# Fitting a minibinder to an acidic site on Peptidase E

This site on Peptidase E from Bacillaceae poses a problem in polar chemistry. Its loops are rich in carboxylates and glycines, beside a helical patch bearing cysteine and tryptophan. A binder has to replace the water around the polar groups with suitable partners while also fitting the nonpolar surface.

Target sequence: MGALYLSGGGDRDQTLAIDKEFAGELSGGKSLLYLPVAMDPGEISYETCYEWIKSVFAPFGVKDIAMWEDLRGKTLQDLMRYSAVYIGGGNTFRLMSNILQSDFHVHLSAFKEKGGTIYGGSAGAIVLGSNIATCTHVDDNDVLLKTRNGLSFLDNFSIWCHYEEGNDPLIHQFIQAFHKPIIALSEETGLRILSGRMEVLGTKPAYVFDRDLIKRVFEPDRFI

Starting minibinder, 63 residues: VRRLTKREFLRKFDSLSADRQRRIIRRLEAEGARTEDEFVRVFNAIRQGLIPGPPPSDFAAMA

Co-folded model of the target and the binder:
């Protein structure tokens, strides 16, 4: 069972501590696969996305980065060539639609079971949770995705990215509507999930809102 | 609030994550901007209060 890394979706300097921990999984010349498919290439080109991911990981000596611009036709065998997968940010509905239409979620699950490591940032983190409606305050459903179910790699938790305290009323509305707990991650906050334990990474706390709207605080290096 | 020159805008914008760049572009396009010159003009107008509404939080990364 491989590790799972989540990020609240900041710029390179904000996610540095999280990215460093993830890069530690790549020591020994292991290869990284980058998936930019949350991004509409008409808005930000995939070449721009690639230059950015290189800039994030070059300081850690990670030079072997592949990128897939299309998930259709990819197999588990293709994916197993890599030790880790990075799922980039963008529009969450677009990302989930691409994953479901290609059945890529089946391959991601098998990859993790076989020891592959997965990193999800922003939209990439949200799709790994239970319900992706946590994105609706920032993302439009232009692809007309009908489901709000995520891939549920985190039991019944849903992931809120780009968290700030002003979001709490919207988080409460989500919980009242969907009856699911939320883990809220600021742009400086991440998670590492391994062996059923969820460790807070980064430089700011994670917040857990339960189904009764009780908010709990978890400082970096603590476990949820 | 001080206006950014085109050079300053592009330098700060290019340093941001692709996802934050996307969100900034969408906000500026919502006001009709399409070219780099228009992006800079609309960006500065929003920050100076010449276009109604608070600046998006993503604009703070351009400071």
């Amino acid at each position: 069972m491989g590790a799972l890394y989540l990020s609240g979706g900041g710029d390179r300097d904000q996610t540095l501590a999280i990215d460093k921990e993830f890069a530690g999984e790549l020591s020994g010349g292991k290869s990284l696969l980058y998936l930019p498919v949350a991004m509409d290439p008409g808005e930000i080109s995939y070449e721009t996305c690639y230059e950015w991911i290189k800039s994030v990981f070059a300081p850690f000596g990670v030079k072997d980065i592949a990128m897939w611009e299309d998930l259709r036709g990819k197999t588990l065998q293709d994916l197993m060539r890599y030790s880790a997968v990075y799922i980039g940010g963008g529009n969450t509905f677009r990302l989930m639609s691409n994953i479901l239409q290609s059945d890529f979620h089946v391959h991601l699950s098998a990859f993790k079971e076989k020891g592959g490591t997965i990193y999800g940032g922003s939209a990439g983190a949200i799709v790994l949770g239970s319900n992706i409606a946590t994105c609706t305050h920032v993302d439009d459903n232009d692809v007309l995705l009908k489901t709000r179910n995520g891939l549920s790699f985190l039991d019944n938790f849903s992931i809120w990215c780009h968290y700030e305290e002003g979001n709490d009323p919207l988080i409460h509305q989500f919980i009242q509507a969907f009856h699911k707990p939320i883990i809220a991650l600021s742009e400086e906050t991440g998670l590492r999930i391994l062996s059923g334990r969820m460790e807070v990474l980064g430089t700011k706390p994670a917040y857990v809102f339960d189904r009764d709207l009780i908010k709990r605080v978890f400082e970096p290096d603590r476990f949820i | 609030v001080r206006r950014l020159t085109k050079r300053e805008f592009l330098r700060k914008f290019d340093s941001l994550s692709a996802d934050r760049q996307r969100r900034i572009i969408r906000r500026l396009e919502a006001e009709g901007a399409r070219t780099e010159d228009e992006f800079v003009r609309v960006f500065n107008a929003i920050r100076q209060g010449l276009i109604p509404g608070p600046p998006p939080s993503d604009f703070a990364a351009m400071a």

Every structure and binding effect here comes from computation rather than measurement. Each mutant is built on, and compared with, the best design so far, called the incumbent.

## S17V/A18F

Q: What does S17V/A18F do where a binder loop enters helix 2?

A: It underperforms badly in silico, with no reliable pose. In the incumbent, S17 hydrogen-bonds to target D11 and rests against target W52, while A18 meets target C49. Valine lacks serine's hydroxyl and phenylalanine needs far more room than alanine, so either could be responsible.

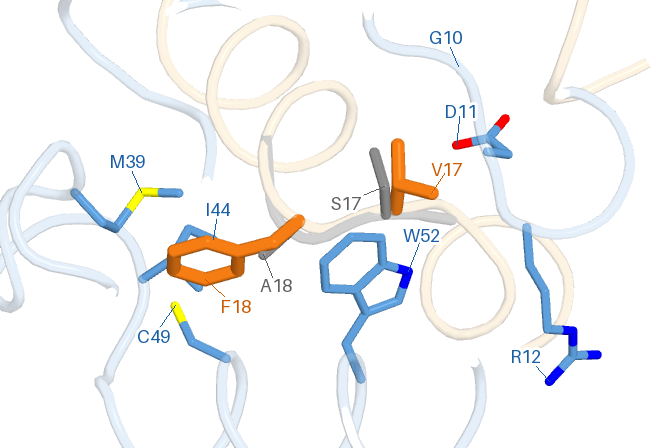
S17V/A18F overlaid on the earlier pose, with old side chains gray, new ones orange, and target residues, including D11, C49 and W52, blue. Each close-up shows one of several predicted models, with close polar atoms joined by dashes; a bond that most other predictions lack is treated as absent in the text.

## L16V/R20K

Q: How does L16V/R20K, in the same loop and helix, fare?

A: Predicted affinity is far lower, and the binder's placement becomes uncertain. Both original residues lie against target D11, and R20 also forms salt bridges with target D11 and E187 and a hydrogen bond to target Q14. Lysine keeps the charge but may not span these partners as arginine's guanidinium does, although this pair isolates neither mutation.

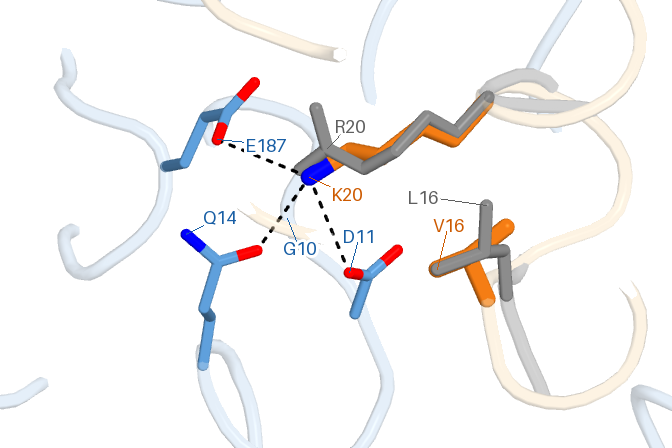
L16V/R20K with target D11, Q14 and E187.

## Q48R

Q: What follows from Q48R in binder helix 3?

A: The mutant is far inferior by the score. Q48 has no stable contact with the target, and the arginine version yields no trustworthy pose, so contacts do not explain the loss.

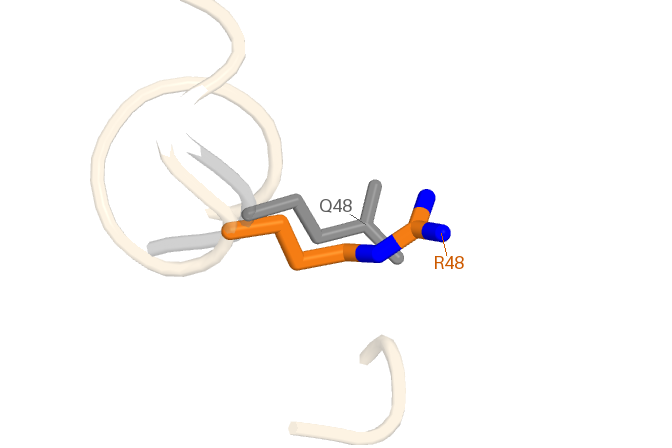
Q48R overlaid on the earlier pose, with no target residue near enough to draw.

## L16V/I25L

Q: How does L16V/I25L, which reshapes nonpolar side chains in the loop and helix 2, compare?

A: It outperforms the start in silico and becomes the incumbent. V16 sits against target D11 as leucine did, and L25 grazes target E43 and I44 as isoleucine did, leaving the gain unexplained. Since valine is tolerated here, R20K looks the likelier cause of the L16V/R20K loss.

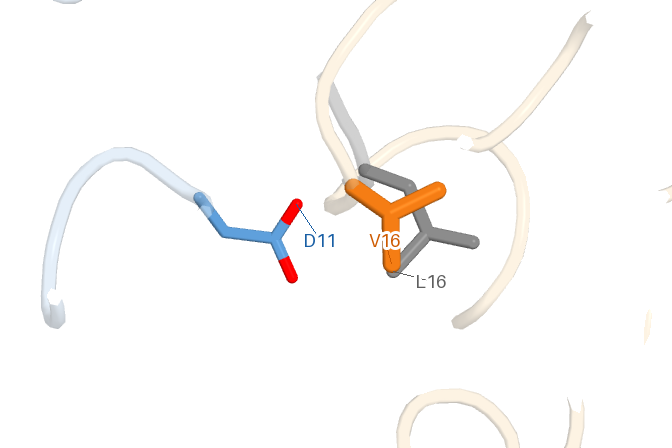
L16V beside target D11.

## D19S

Q: What is the effect of D19S, early in binder helix 2?

A: Predicted affinity drops sharply, and no dependable pose emerges. D19 lies against target G89 and hydrogen-bonds to the backbone of target G90. Serine can also form hydrogen bonds, but may be too short to reach this glycine loop.

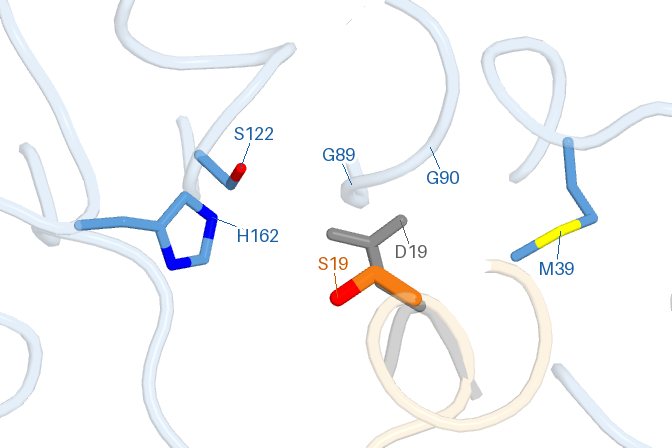
D19S overlaid on the earlier pose, near target G89, G90 and S122.

## R22K

Q: What happens with R22K, which keeps a positive charge on helix 2?

A: By the score it is far inferior, and its placement is unresolved. R22 lies against target M39 and G90, hydrogen-bonds to that glycine's backbone and pairs with target D139. Lysine's amine probably cannot reproduce this geometry.

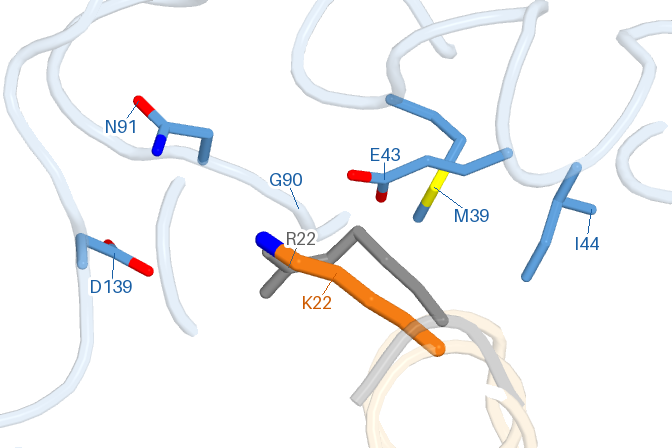
R22K with target M39, G90 and D139.

## D19R

Q: How does the charge reversal D19R fare at this acidic site?

A: It underperforms severely in silico, without a credible pose. Arginine may be too large for aspartate's place against target G89 and G90. Taken with D19S, this suggests that local fit matters more here than the site's overall charge.

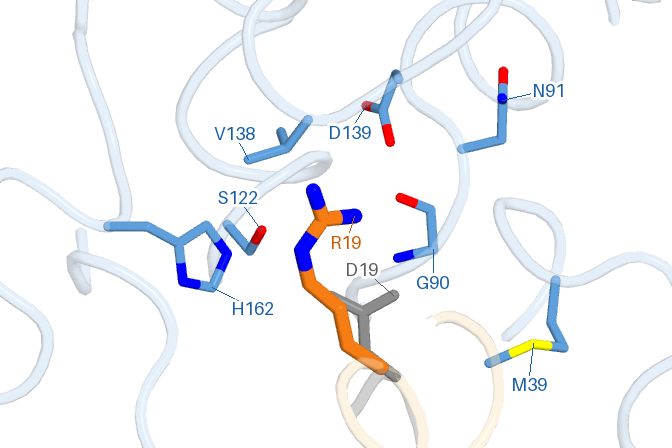
D19R overlaid on the earlier pose, near target G90, S122 and D139.

## D19E/R20P

Q: What does D19E/R20P do to these helix 2 neighbors?

A: Predicted affinity is much lower, with no convincing pose. Glutamate lengthens the side chain that met target G89 and G90. Proline cannot make arginine's salt bridges to target D11 and E187, and may distort the helix. The effects cannot be separated.

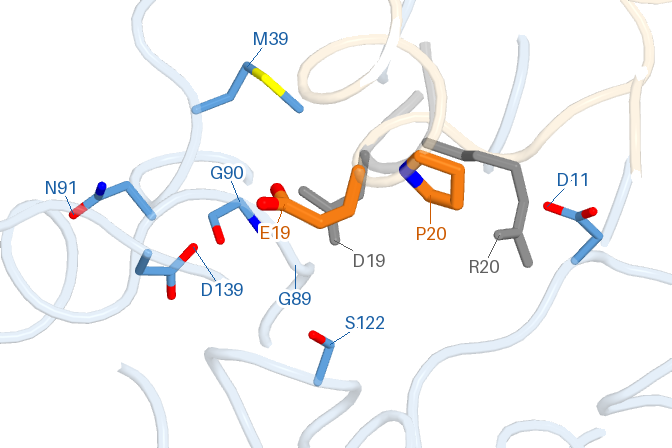
D19E/R20P overlaid on the earlier pose, near target D11, G89 and G90.

## E29R

Q: How does the charge reversal E29R, farther along helix 2, fare?

A: It is superior by the score and is carried forward. E29 has no lasting target contact, whereas R29 brushes target E43. With so light a touch, the gain plausibly reflects longer-range attraction to an acidic surface.

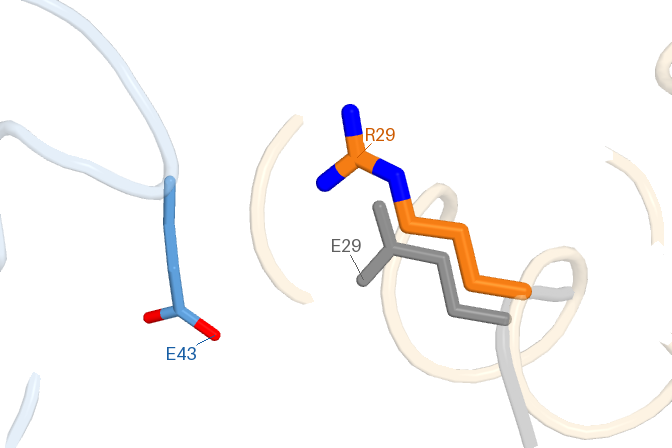
E29R beside target E43.

## A18P

Q: What comes of A18P at the start of binder helix 2?

A: Predicted affinity is higher, making this the new incumbent. Proline keeps alanine's contact with target C49 and adds packing against target W52, while binder D19 gains a hydrogen bond to target S122. Proline often suits a helix's first turn, and its ring may both steady this segment and fit the aromatic surface.

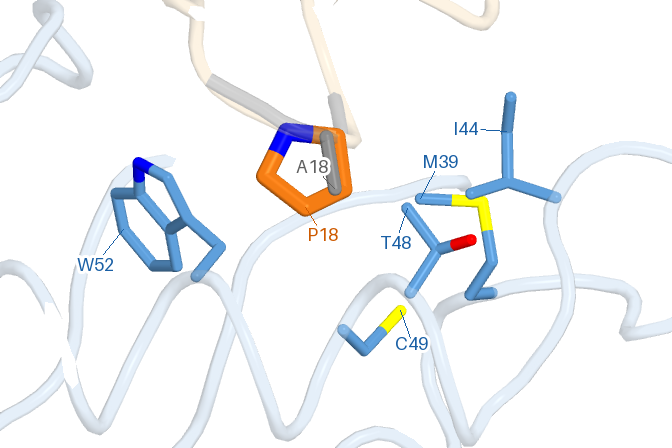
A18P with target T48, C49 and W52.

## R23P

Q: What comes of R23P, deeper in the same helix?

A: The mutant underperforms greatly in silico. R23's glancing contacts with target H162 and E187 vanish, and binder V16 and S17 lose their packing and hydrogen bonds, respectively, with target D11. New contacts, L25 against target I44 and R29 hydrogen-bonded to the backbone of target E43, do not compensate. A mid-helix proline probably distorts the backbone and shifts the interface.

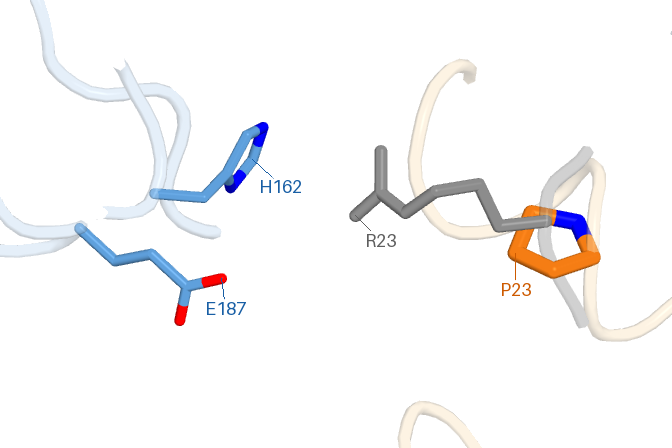
R23P with target H162 and E187.

## V16N/Q21E

Q: Where does V16N/Q21E, in the loop and helix 2, rank?

A: It is much inferior by the score. V16 nestles against target D11 and Q21 against target I44, but N16 only skims target D11 and W52, and E21 target I44 and T48. Looser packing at either position, or added negative charge, could account for the loss.

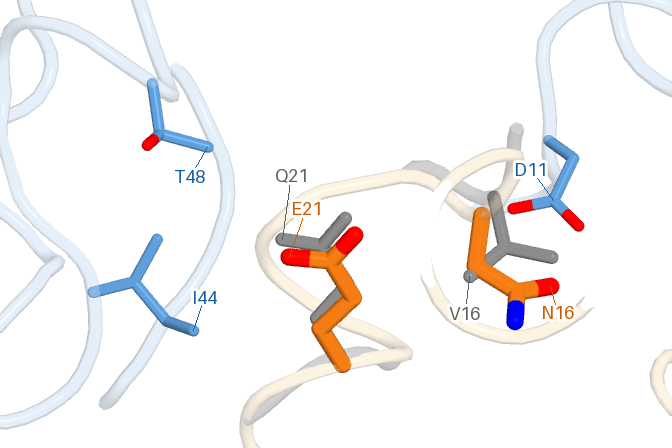
V16N/Q21E with target D11, I44 and T48.

## A60R

Q: What does A60R do in binder helix 4?

A: Predicted affinity is about the same, so the incumbent stays. Alanine makes no persistent target contact, while arginine forms a salt bridge with target E164. The cost of ordering and dehydrating a flexible side chain may cancel the attraction.

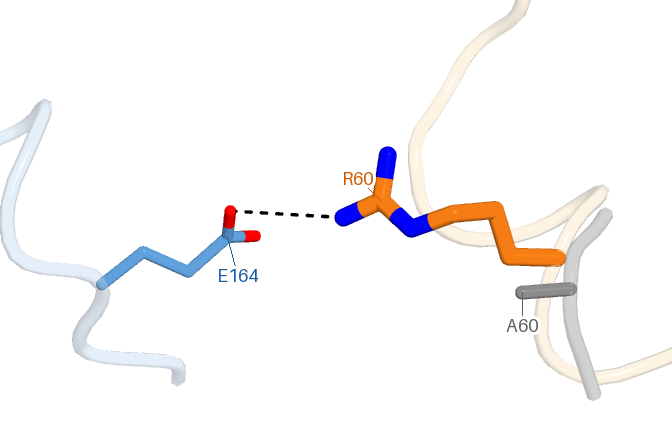
A60R beside target E164.

## R22G/R26M

Q: How does R22G/R26M, on one face of helix 2, perform?

A: It underperforms in silico. G22 merely grazes target I44, giving up arginine's contacts with target M39, G90 and D139. M26 loses the salt bridges to target E43, D140 and D142. Lost charge pairing is a likely cause, though neither mutation is isolated, and contacts do not explain why the penalty is milder than for R22K.

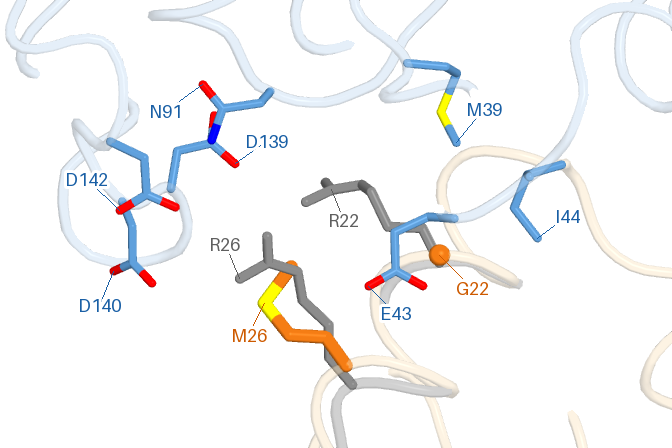
R22G/R26M with target M39, E43, D139, D140 and D142.

## P55L/M62V

Q: What is the result of P55L/M62V, in a late binder loop and helix 4?

A: Predicted affinity is lower. Neither position steadily touches the target before or after, yet binder D19 loses its hydrogen bond to target S122, and binder R26 its salt bridge to target D142. An indirect change in fold or orientation seems likely.

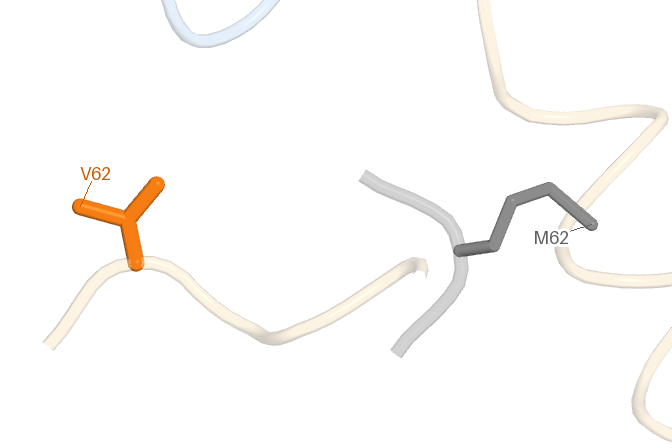
M62V, with the old binder overlaid on the new pose and no target residue near enough to draw.

## V16L

Q: What happens when V16L restores the binder's original loop residue?

A: The two designs are about level by the score, and V16 stays. Either side chain rests against target D11. This suggests that I25L supplied the gain in L16V/I25L, although the background has since changed.

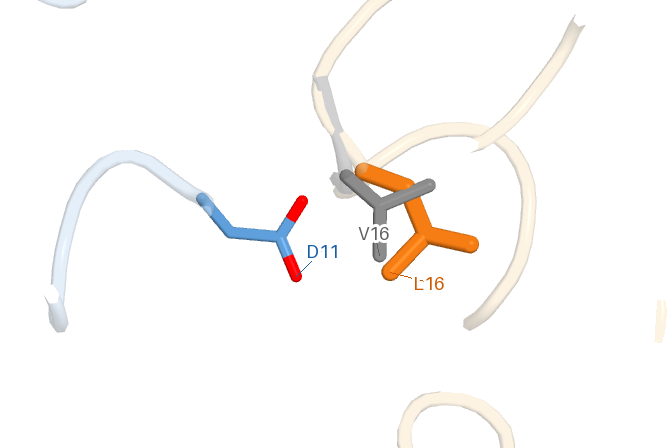
V16L beside target D11.

## What this target wants

The best design carries L16V/A18P/I25L/E29R. It far outperforms the start in silico, and its interface is predicted with confidence.

Final sequence: VRRLTKREFLRKFDSVSPDRQRRILRRLRAEGARTEDEFVRVFNAIRQGLIPGPPPSDFAAMA

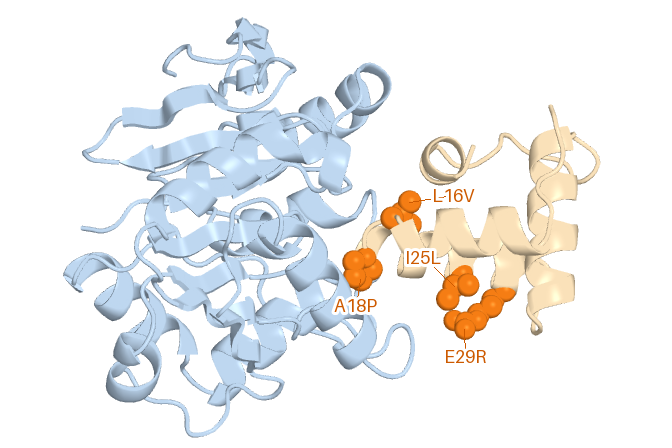
The final complex, with the target pale blue, the binder pale orange and the L16V/A18P/I25L/E29R side chains as orange spheres.

The predictions favor an interface carried by binder helix 2 and the loop before it. In the loop, valine or leucine at 16 and serine at 17 engage target D11. Proline at 18 fits target C49 and W52, aspartate at 19 reaches target G89, G90 and S122, and glutamine at 21 lies against target I44. Arginines at 20, 22 and 26 meet the target's carboxylates, and lysine is a poor substitute at 22 and probably at 20. At the edge, arginine is preferred to glutamate at 29, and leucine probably to isoleucine at 25.

The predictions disfavor serine or arginine at binder position 19, proline at 23, arginine at 48 and, on evidence from paired mutations only, bulkier nonpolar residues at 17 and 18 or asparagine at 16 with glutamate at 21. Positive charge appears to help only where it fits, and even positions away from the interface can lower predicted affinity when changed.